Minibinder variants against a Parabacteroides DUF1232 domain-containing protein

Target sequence: MNTNRIEDVPFEEVHEIEKYGTYYSDNRLWKKIERVAKKVGATVLLPVFTLYYMLQDDKVSLQHKAYIVGALGYFILPIDLIPDGILPVIGFTDDIAVMTLVLKLVKDSITPEIKARANQRVAEVMGTDNV

Starting binder, 74 residues: DEEAEEELADLEEDEETAEKILEIIAKREEAVKEAEEENGSEELAEAIEGLELFYNFFAILKQKVEAKKEQLQQ

Folding the sequences together gives this model.
């Protein structure tokens, strides 16, 4: 029995997610990942893919999806493109912190399937031999 | 009653999460704004716009959580 379930959510009820998610898109996410994957490794990629697959899961609440969209959108911001001489490099520490906070918030909605998909995707993107 | 207590606990986690995220974004925005003042660039201006967008996004989430908490605590 599903209480507080929002299946087939009307467009109006997701307006807040979509409004702020206009910056977020799968295309921007994949472009960011391609640009930074070798630099950041699994420490950043695993949270990214975990949140990505949770965003696609119909069982994750709308409120939690809002936090997920926010965290992924923040990760997508192209601050990493600013030259080090102009902006002191903070790296991805802030992105990790934001994503970790959201992951902790949504931890009860992380299923074994989501974990498996995220781990598989990290392995595919890293493209490294299993040594 | 158990539903209300569980909802309040969830809202307290949401509020704490939003507060921590807002602090992170504000600190990064401050650093980018300082850099933009020294070396104005399109990339820095876009970063500032993006940081403000997501700061406001999480601030709205925090405000909604605060309102719901206040209703449950009356």

The site was a mostly helical, largely nonpolar surface. Binder helix 1 ran past target L105, L101, V98 and D94 toward a target loop bearing I86 and L87. Helix 2 returned across target L77, Y74, G70, Y67 and Y20. The structures and binding outcomes here were all computed, with no affinity measurements behind them. Each variant was made from, and compared with, the best design so far, called the incumbent. Residues belong to the binder unless marked as the target's.

1. R28→F/E43→K/L51→V sharply decreased predicted affinity. R28 on helix 1 had formed salt bridges with target D94 and D95, while L51 on helix 2 had rested against target Y74, L77 and I79. E43 had no regular partner. The variant could not be placed reliably, plausibly because phenylalanine cannot pair with acids and valine has less reach than leucine.

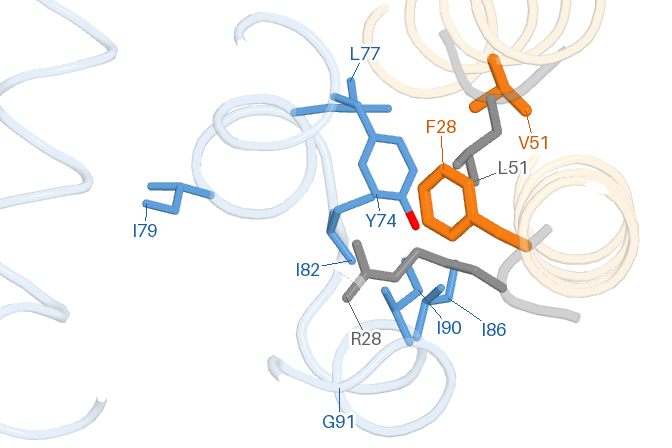
R28→F and L51→V near target Y74, L77 and I79, with old side chains gray, new ones orange and target residues blue. Each close-up shows one of several predicted models, with close polar atoms joined by dashes; a bond that most other predictions lack is treated as absent in the text.

2. T17→L/F54→I gave a better predicted binder, which became the incumbent. On helix 1, residue 17 moved from target L101 to K104 and L105, whose aliphatic carbons should suit leucine. On helix 2, I54 kept target G73, Y74 and L77 but gave up Y23 and G70. F58 gained target V102, while D14 lost its hydrogen bonds. Either swap could have supplied the benefit.

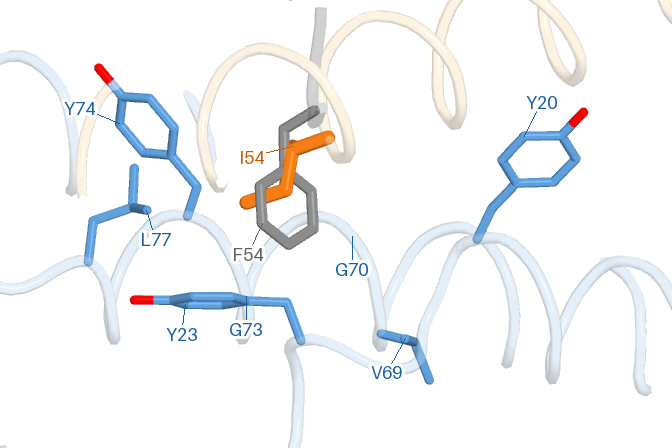
F54→I beside target Y23, G70, G73, Y74 and L77.

3. With L17→M/N39→V, predicted affinity decreased. M17 retained target K104 and L105 and added L101, and loop residue 39 still met target I86, but F58 lost target V102. The contacts did not clearly explain the decline, though methionine's flexibility may have carried a cost.

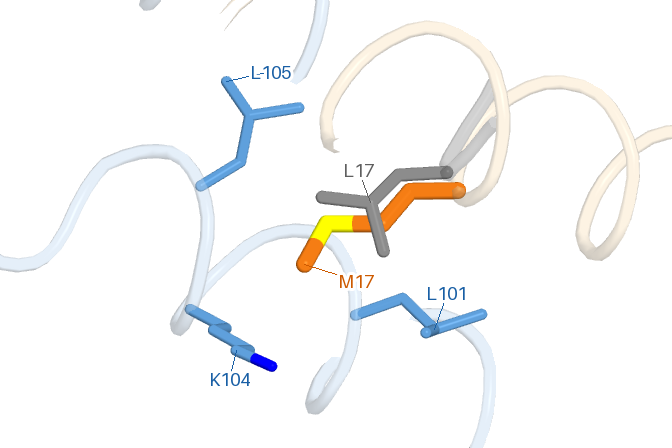
L17→M beside target L101, K104 and L105.

4. I21→Y/F57→V was a much poorer predicted binder. I21 had touched target L101, and F57 had spanned target I17, Y20, A66 and G70. No dependable complex emerged. Tyrosine may have crowded the helix 1 interface, or the short, branched valine may have supported helix 2 poorly.

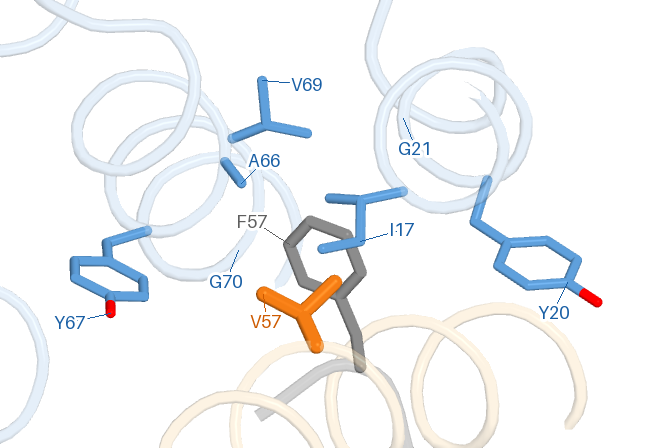
F57→V among target I17, Y20, A66 and G70.

5. I21→T/E46→R/K68→R was expected to hurt binding badly. In the incumbent, I21 met target L101, E46 lay against target P78, and K68 hydrogen-bonded to target Q63. The variant's placement was too uncertain to assign contacts. A small polar residue facing leucine and a charge reversal on helix 2 were both possible causes.

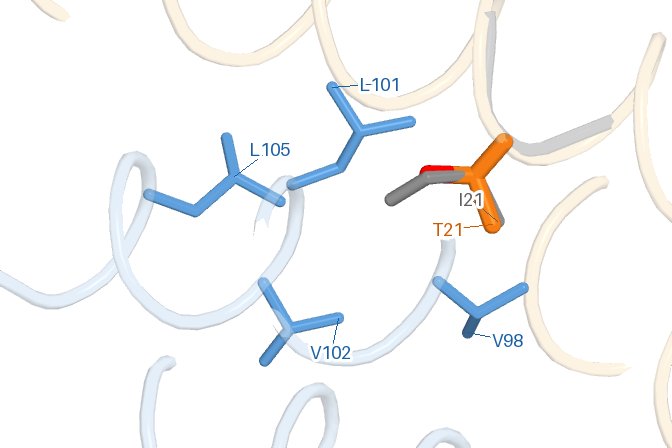
I21→T near target V98, L101, V102 and L105.

6. E30→S/G50→H/I60→E lowered predicted affinity. Where glycine had hardly reached the surface, H50 contacted target Y23 and L77 and hydrogen-bonded to the backbone of target G73. However, the binder shifted and I54 lost target G73 and L77, suggesting that histidine displaced its neighbor. E60 also gave up isoleucine's contact with target Y20. Position 30 stayed outside the interface.

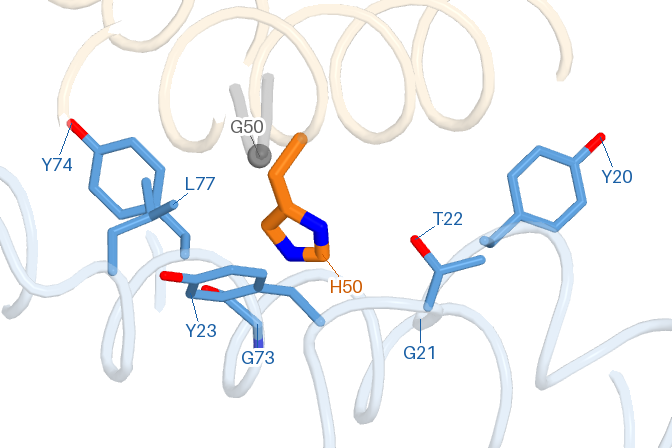
G50→H beside target Y23, G73 and L77.

7. For A47→F/F58→R, the decrease in predicted affinity was large. A47 had only grazed target L77 and I79, whereas F58 had covered target Y67, G70 and V102. There was no convincing bound arrangement. A ring may not have fitted at 47, and arginine would have brought a charge onto a nonpolar patch.

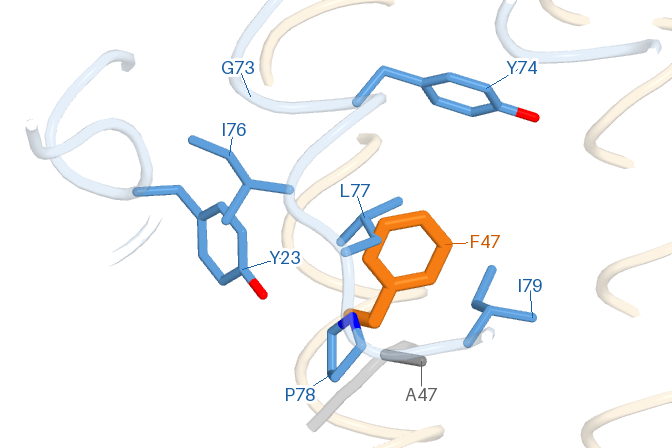
A47→F, overlaid on the earlier design's pose, near target L77, P78 and I79.

8. K20→M/I24→H/I60→V made a poorer predicted binder. M20 stayed on target L101, and H24 kept target D94, A97 and V98 while adding a hydrogen bond to that aspartate. Residue 60 exchanged target Y20 for F11. The new bond may not have repaid the cost of partly burying a polar ring, or the change at 60 may have mattered more.

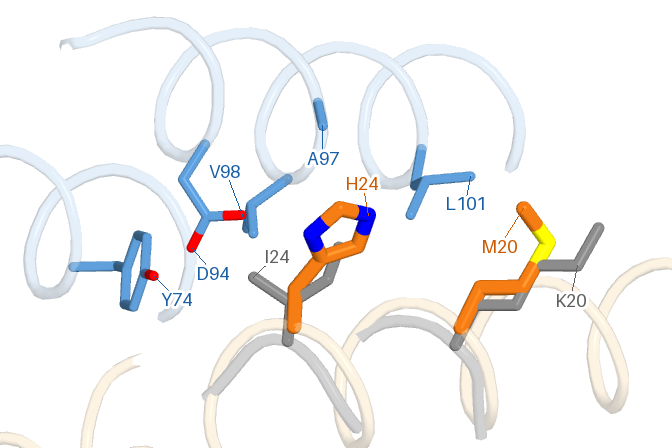
I24→H and K20→M along target D94, A97, V98 and L101.

9. D10→K/K20→Q/A47→S increased predicted affinity, and all three swaps were carried forward. Previously unengaged, position 10 now brushed target L105 and D108, so replacing an acid with lysine may have improved the charge match. Q20 remained on target L101. S47 added faint contacts with target P78 and I82 to those with L77 and I79. No single swap could be credited.

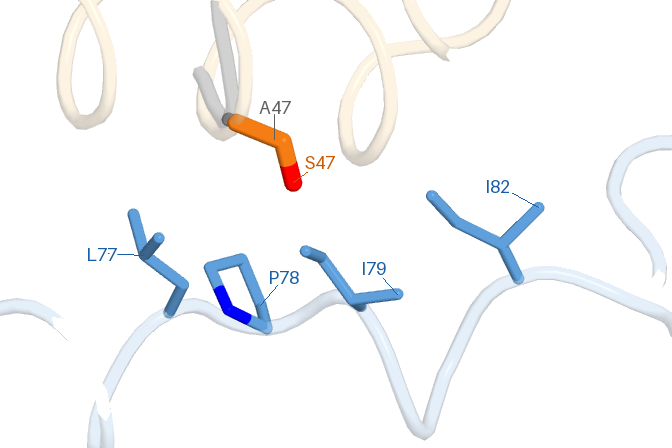
A47→S near target L77, P78, I79 and I82.

10. Predicted affinity fell steeply with N39→H/L51→W. Tryptophan met the same target residues as leucine, Y74 and L77, but residues 35 and 39 both lost target I86, and E46 lost target Y23 and P78. Extra bulk at 51 or the altered loop may have loosened this end of the binder.

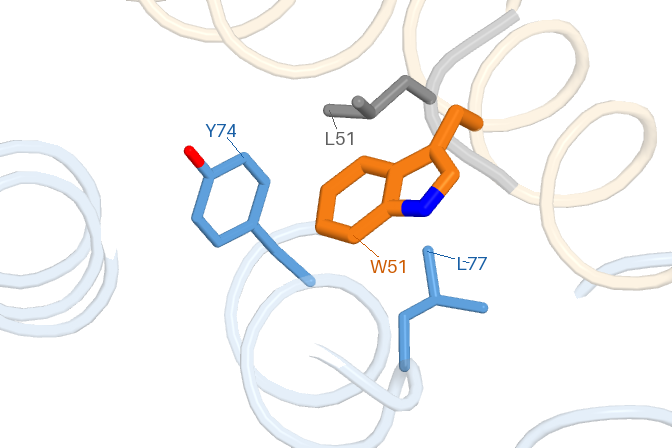
L51→W beside target Y74 and L77.

11. D14→H/I54→F was a far poorer predicted binder. H14 stayed against target L105, and the restored phenylalanine regained target G70. R28 added polar contacts, yet A35 lost target I86 and E46 lost its hydrogen bond to target Y23. Together with variant 2, this suggested that isoleucine fitted better at 54, although neither comparison isolated it.

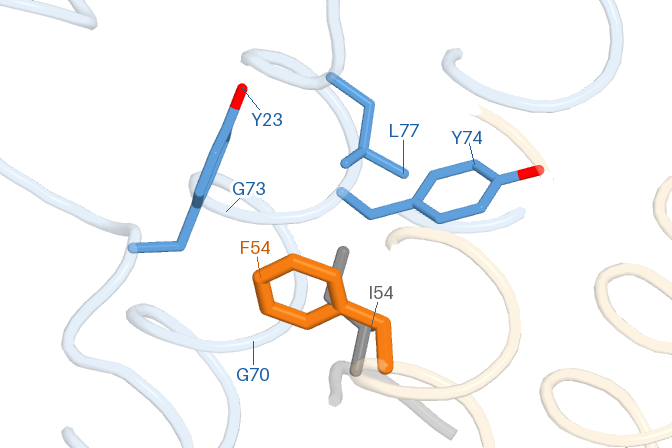
I54→F among target Y23, G70, G73, Y74 and L77.

12. V32→F/V65→I left predicted affinity essentially unchanged, and the incumbent stayed. Late in helix 1, V32 had skimmed target L87, while F32 reached target I79, I82, L87 and I90. Residue 65 remained marginal to target Y67. The added nonpolar packing may have been offset as I24 lost target A97 and A35 lost target I86.

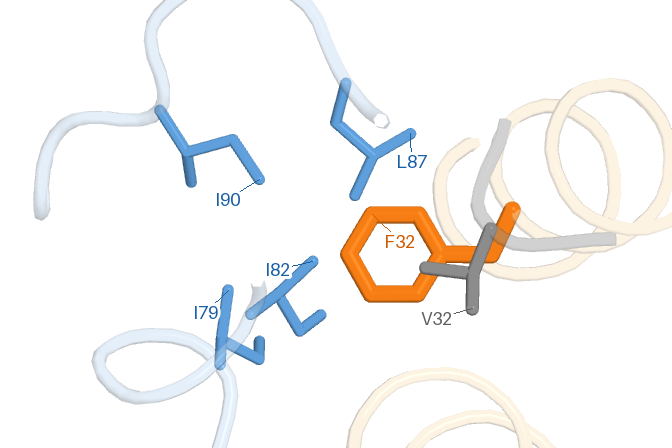
V32→F among target I79, I82, L87 and I90.

13. A35→Q/E46→K was expected to hurt binding. Q35 kept target I86 but lost L87, and K46 made neither glutamate's hydrogen bond to target Y23 nor its contact with target P78. N39 also left target I86. These losses apparently outweighed a new salt bridge between binder E13 and target K107.

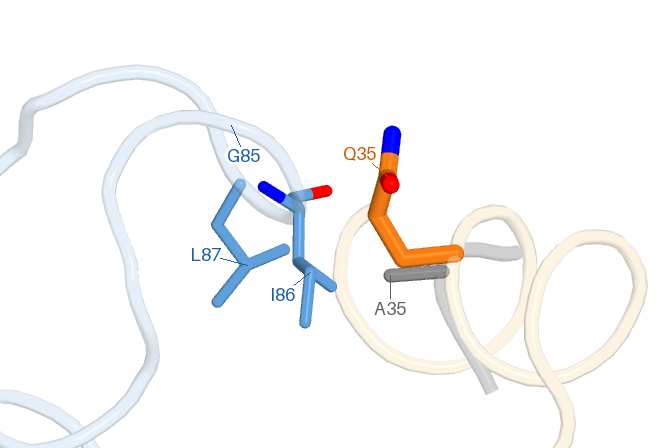
A35→Q beside target G85, I86 and L87.

14. L51→F/F57→L/F58→L greatly decreased predicted affinity. All three sat on the binding face of helix 2, with L51 on target Y74 and L77, F57 on a patch around target Y20 and V69, and F58 on target Y67, G70 and V102. No trustworthy complex resulted. Since every replacement was hydrophobic, shape probably mattered as well as nonpolar character.

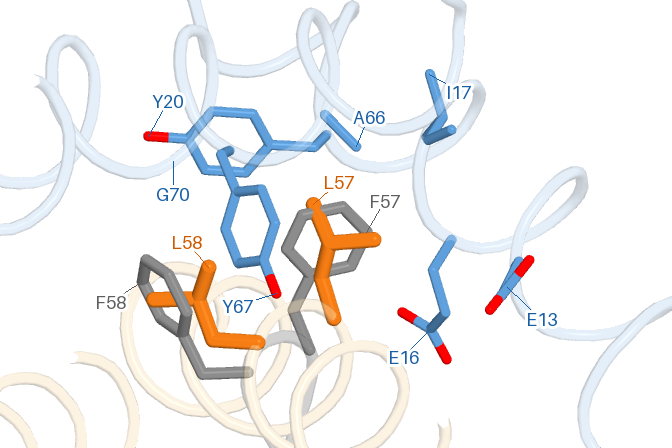
F57→L and F58→L near target Y20, A66, Y67 and G70.

15. Q20→V/I24→K yielded a poorer predicted binder. V20 still touched target L101, while K24 kept target A97 and V98 and traded D94 for L101. Lysine thus lay among nonpolar groups without forming a salt bridge. That mismatch, or valine's weak helix preference, could have accounted for the decline.

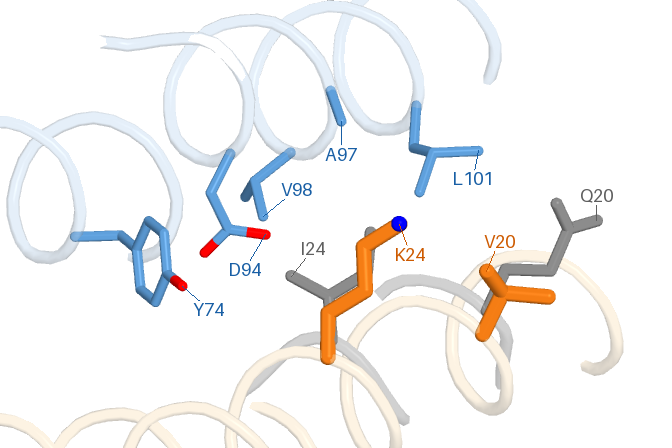
I24→K and Q20→V along target D94, A97, V98 and L101.

16. L44→Y/E46→V/L51→W was expected to hurt binding severely. Residue 44 moved from target I82 to I86, V46 lost target Y23 and P78, and W51 added target P78. The binder shifted, separating R28 from its packing against target I79 and D94, and A35 from target I86. As in variant 10, tryptophan accompanied losses nearby, consistent with crowding.

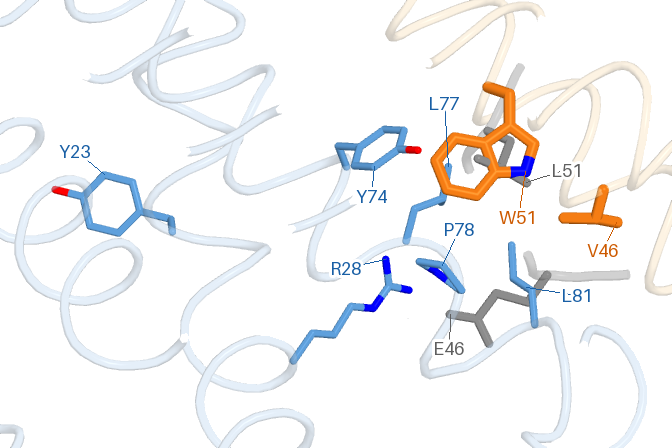
L51→W and E46→V near target Y23, R28, Y74, L77 and P78.

17. With D1→S/F57→L, predicted affinity increased, giving a new incumbent. Residue 1 had no lasting target contact in either form. F57 had touched target I17, Y20, T22, A66, V69 and G70, of which leucine kept only V69, so the contacts did not explain the gain. The result suggested that variant 14 had suffered from its swaps at 51 or 58, or from the combination.

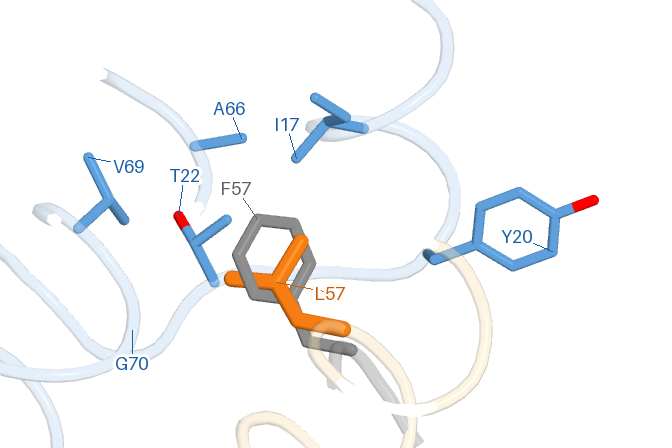
F57→L among target I17, Y20, T22, A66, V69 and G70.

18. R28→Y/L53→F produced a much poorer predicted binder. R28 had lain against target I79 and paired with target D94, while L53 had touched target G21. The variant had no well-defined placement. As in variant 1, an aromatic residue at 28 removed the positive charge, a likely contributor, though added bulk at 53 could also have interfered.

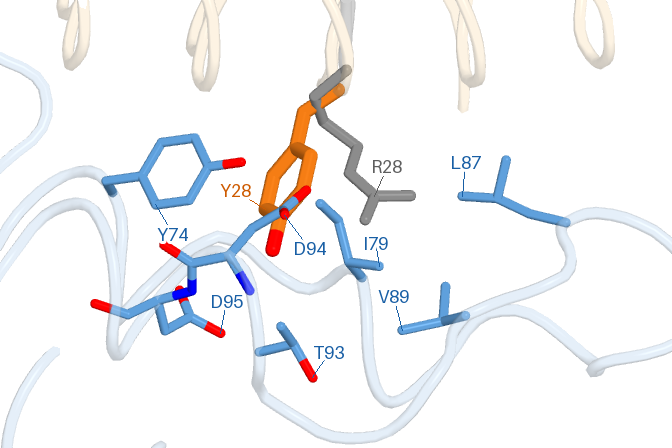
R28→Y, overlaid on the earlier design's pose, near target Y74, I79, D94 and D95.

19. V32→L/F58→R/K64→Y decreased predicted affinity drastically. V32 and K64 had made only glancing contacts with target L87 and E13, respectively, whereas F58 had sat against target Y67, G70 and V102. The binding geometry was again unresolved. Arginine at 58, shared with variant 7, was the main suspect, though it was never tested alone.

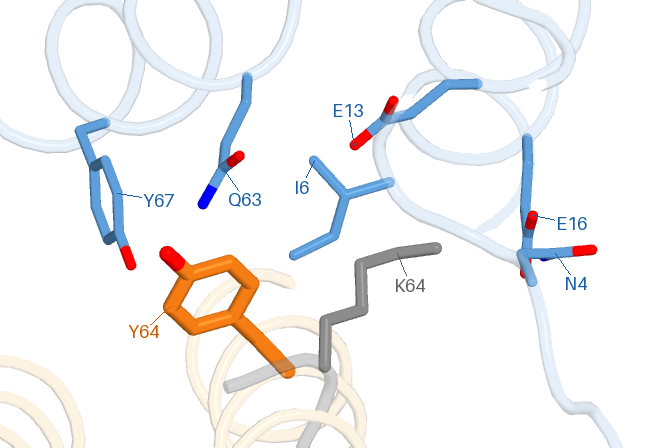
K64→Y, overlaid on the earlier design's pose, near target E13, E16, Q63 and Y67.

The best design was variant 17, a far better predicted binder than the start, with a confidently modelled interface. It carried D1→S/D10→K/T17→L/K20→Q/A47→S/F54→I/F57→L.

Final sequence: SEEAEEELAKLEEDEELAEQILEIIAKREEAVKEAEEENGSEELAESIEGLELIYNLFAILKQKVEAKKEQLQQ

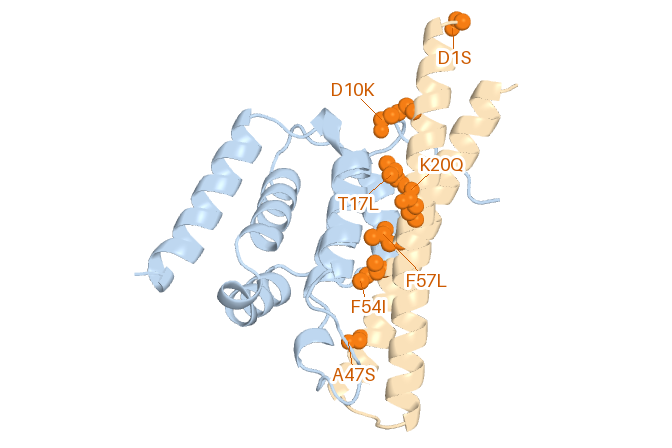
The final complex, with the target pale blue, the binder pale orange and side chains that differ from the start as orange spheres.

Overall, the predictions favored a binding face built mostly from medium-sized aliphatic side chains, although every preference was inferred from combined swaps. On helix 1, L17, I21 and I24 covered the target helix from D94 to L105, and small A35 sat against target I86 and L87. On helix 2, L51 and I54 met target Y74 and L77, L57 met target V69, I60 met target Y20, and F58 supplied an aromatic ring for target Y67, G70 and V102. Two charged residues complemented this face: binder R28 paired with target D94, and binder E46 engaged target Y23 and target R28.

The predictions disfavored designs with aromatics at 28 or 51, arginine at 58, polar replacements at 21 or 24, bulky rings at 47 or 50, or loss of the glutamate at 46. Extra contacts alone were a poor guide, especially when they came at the expense of those already in place.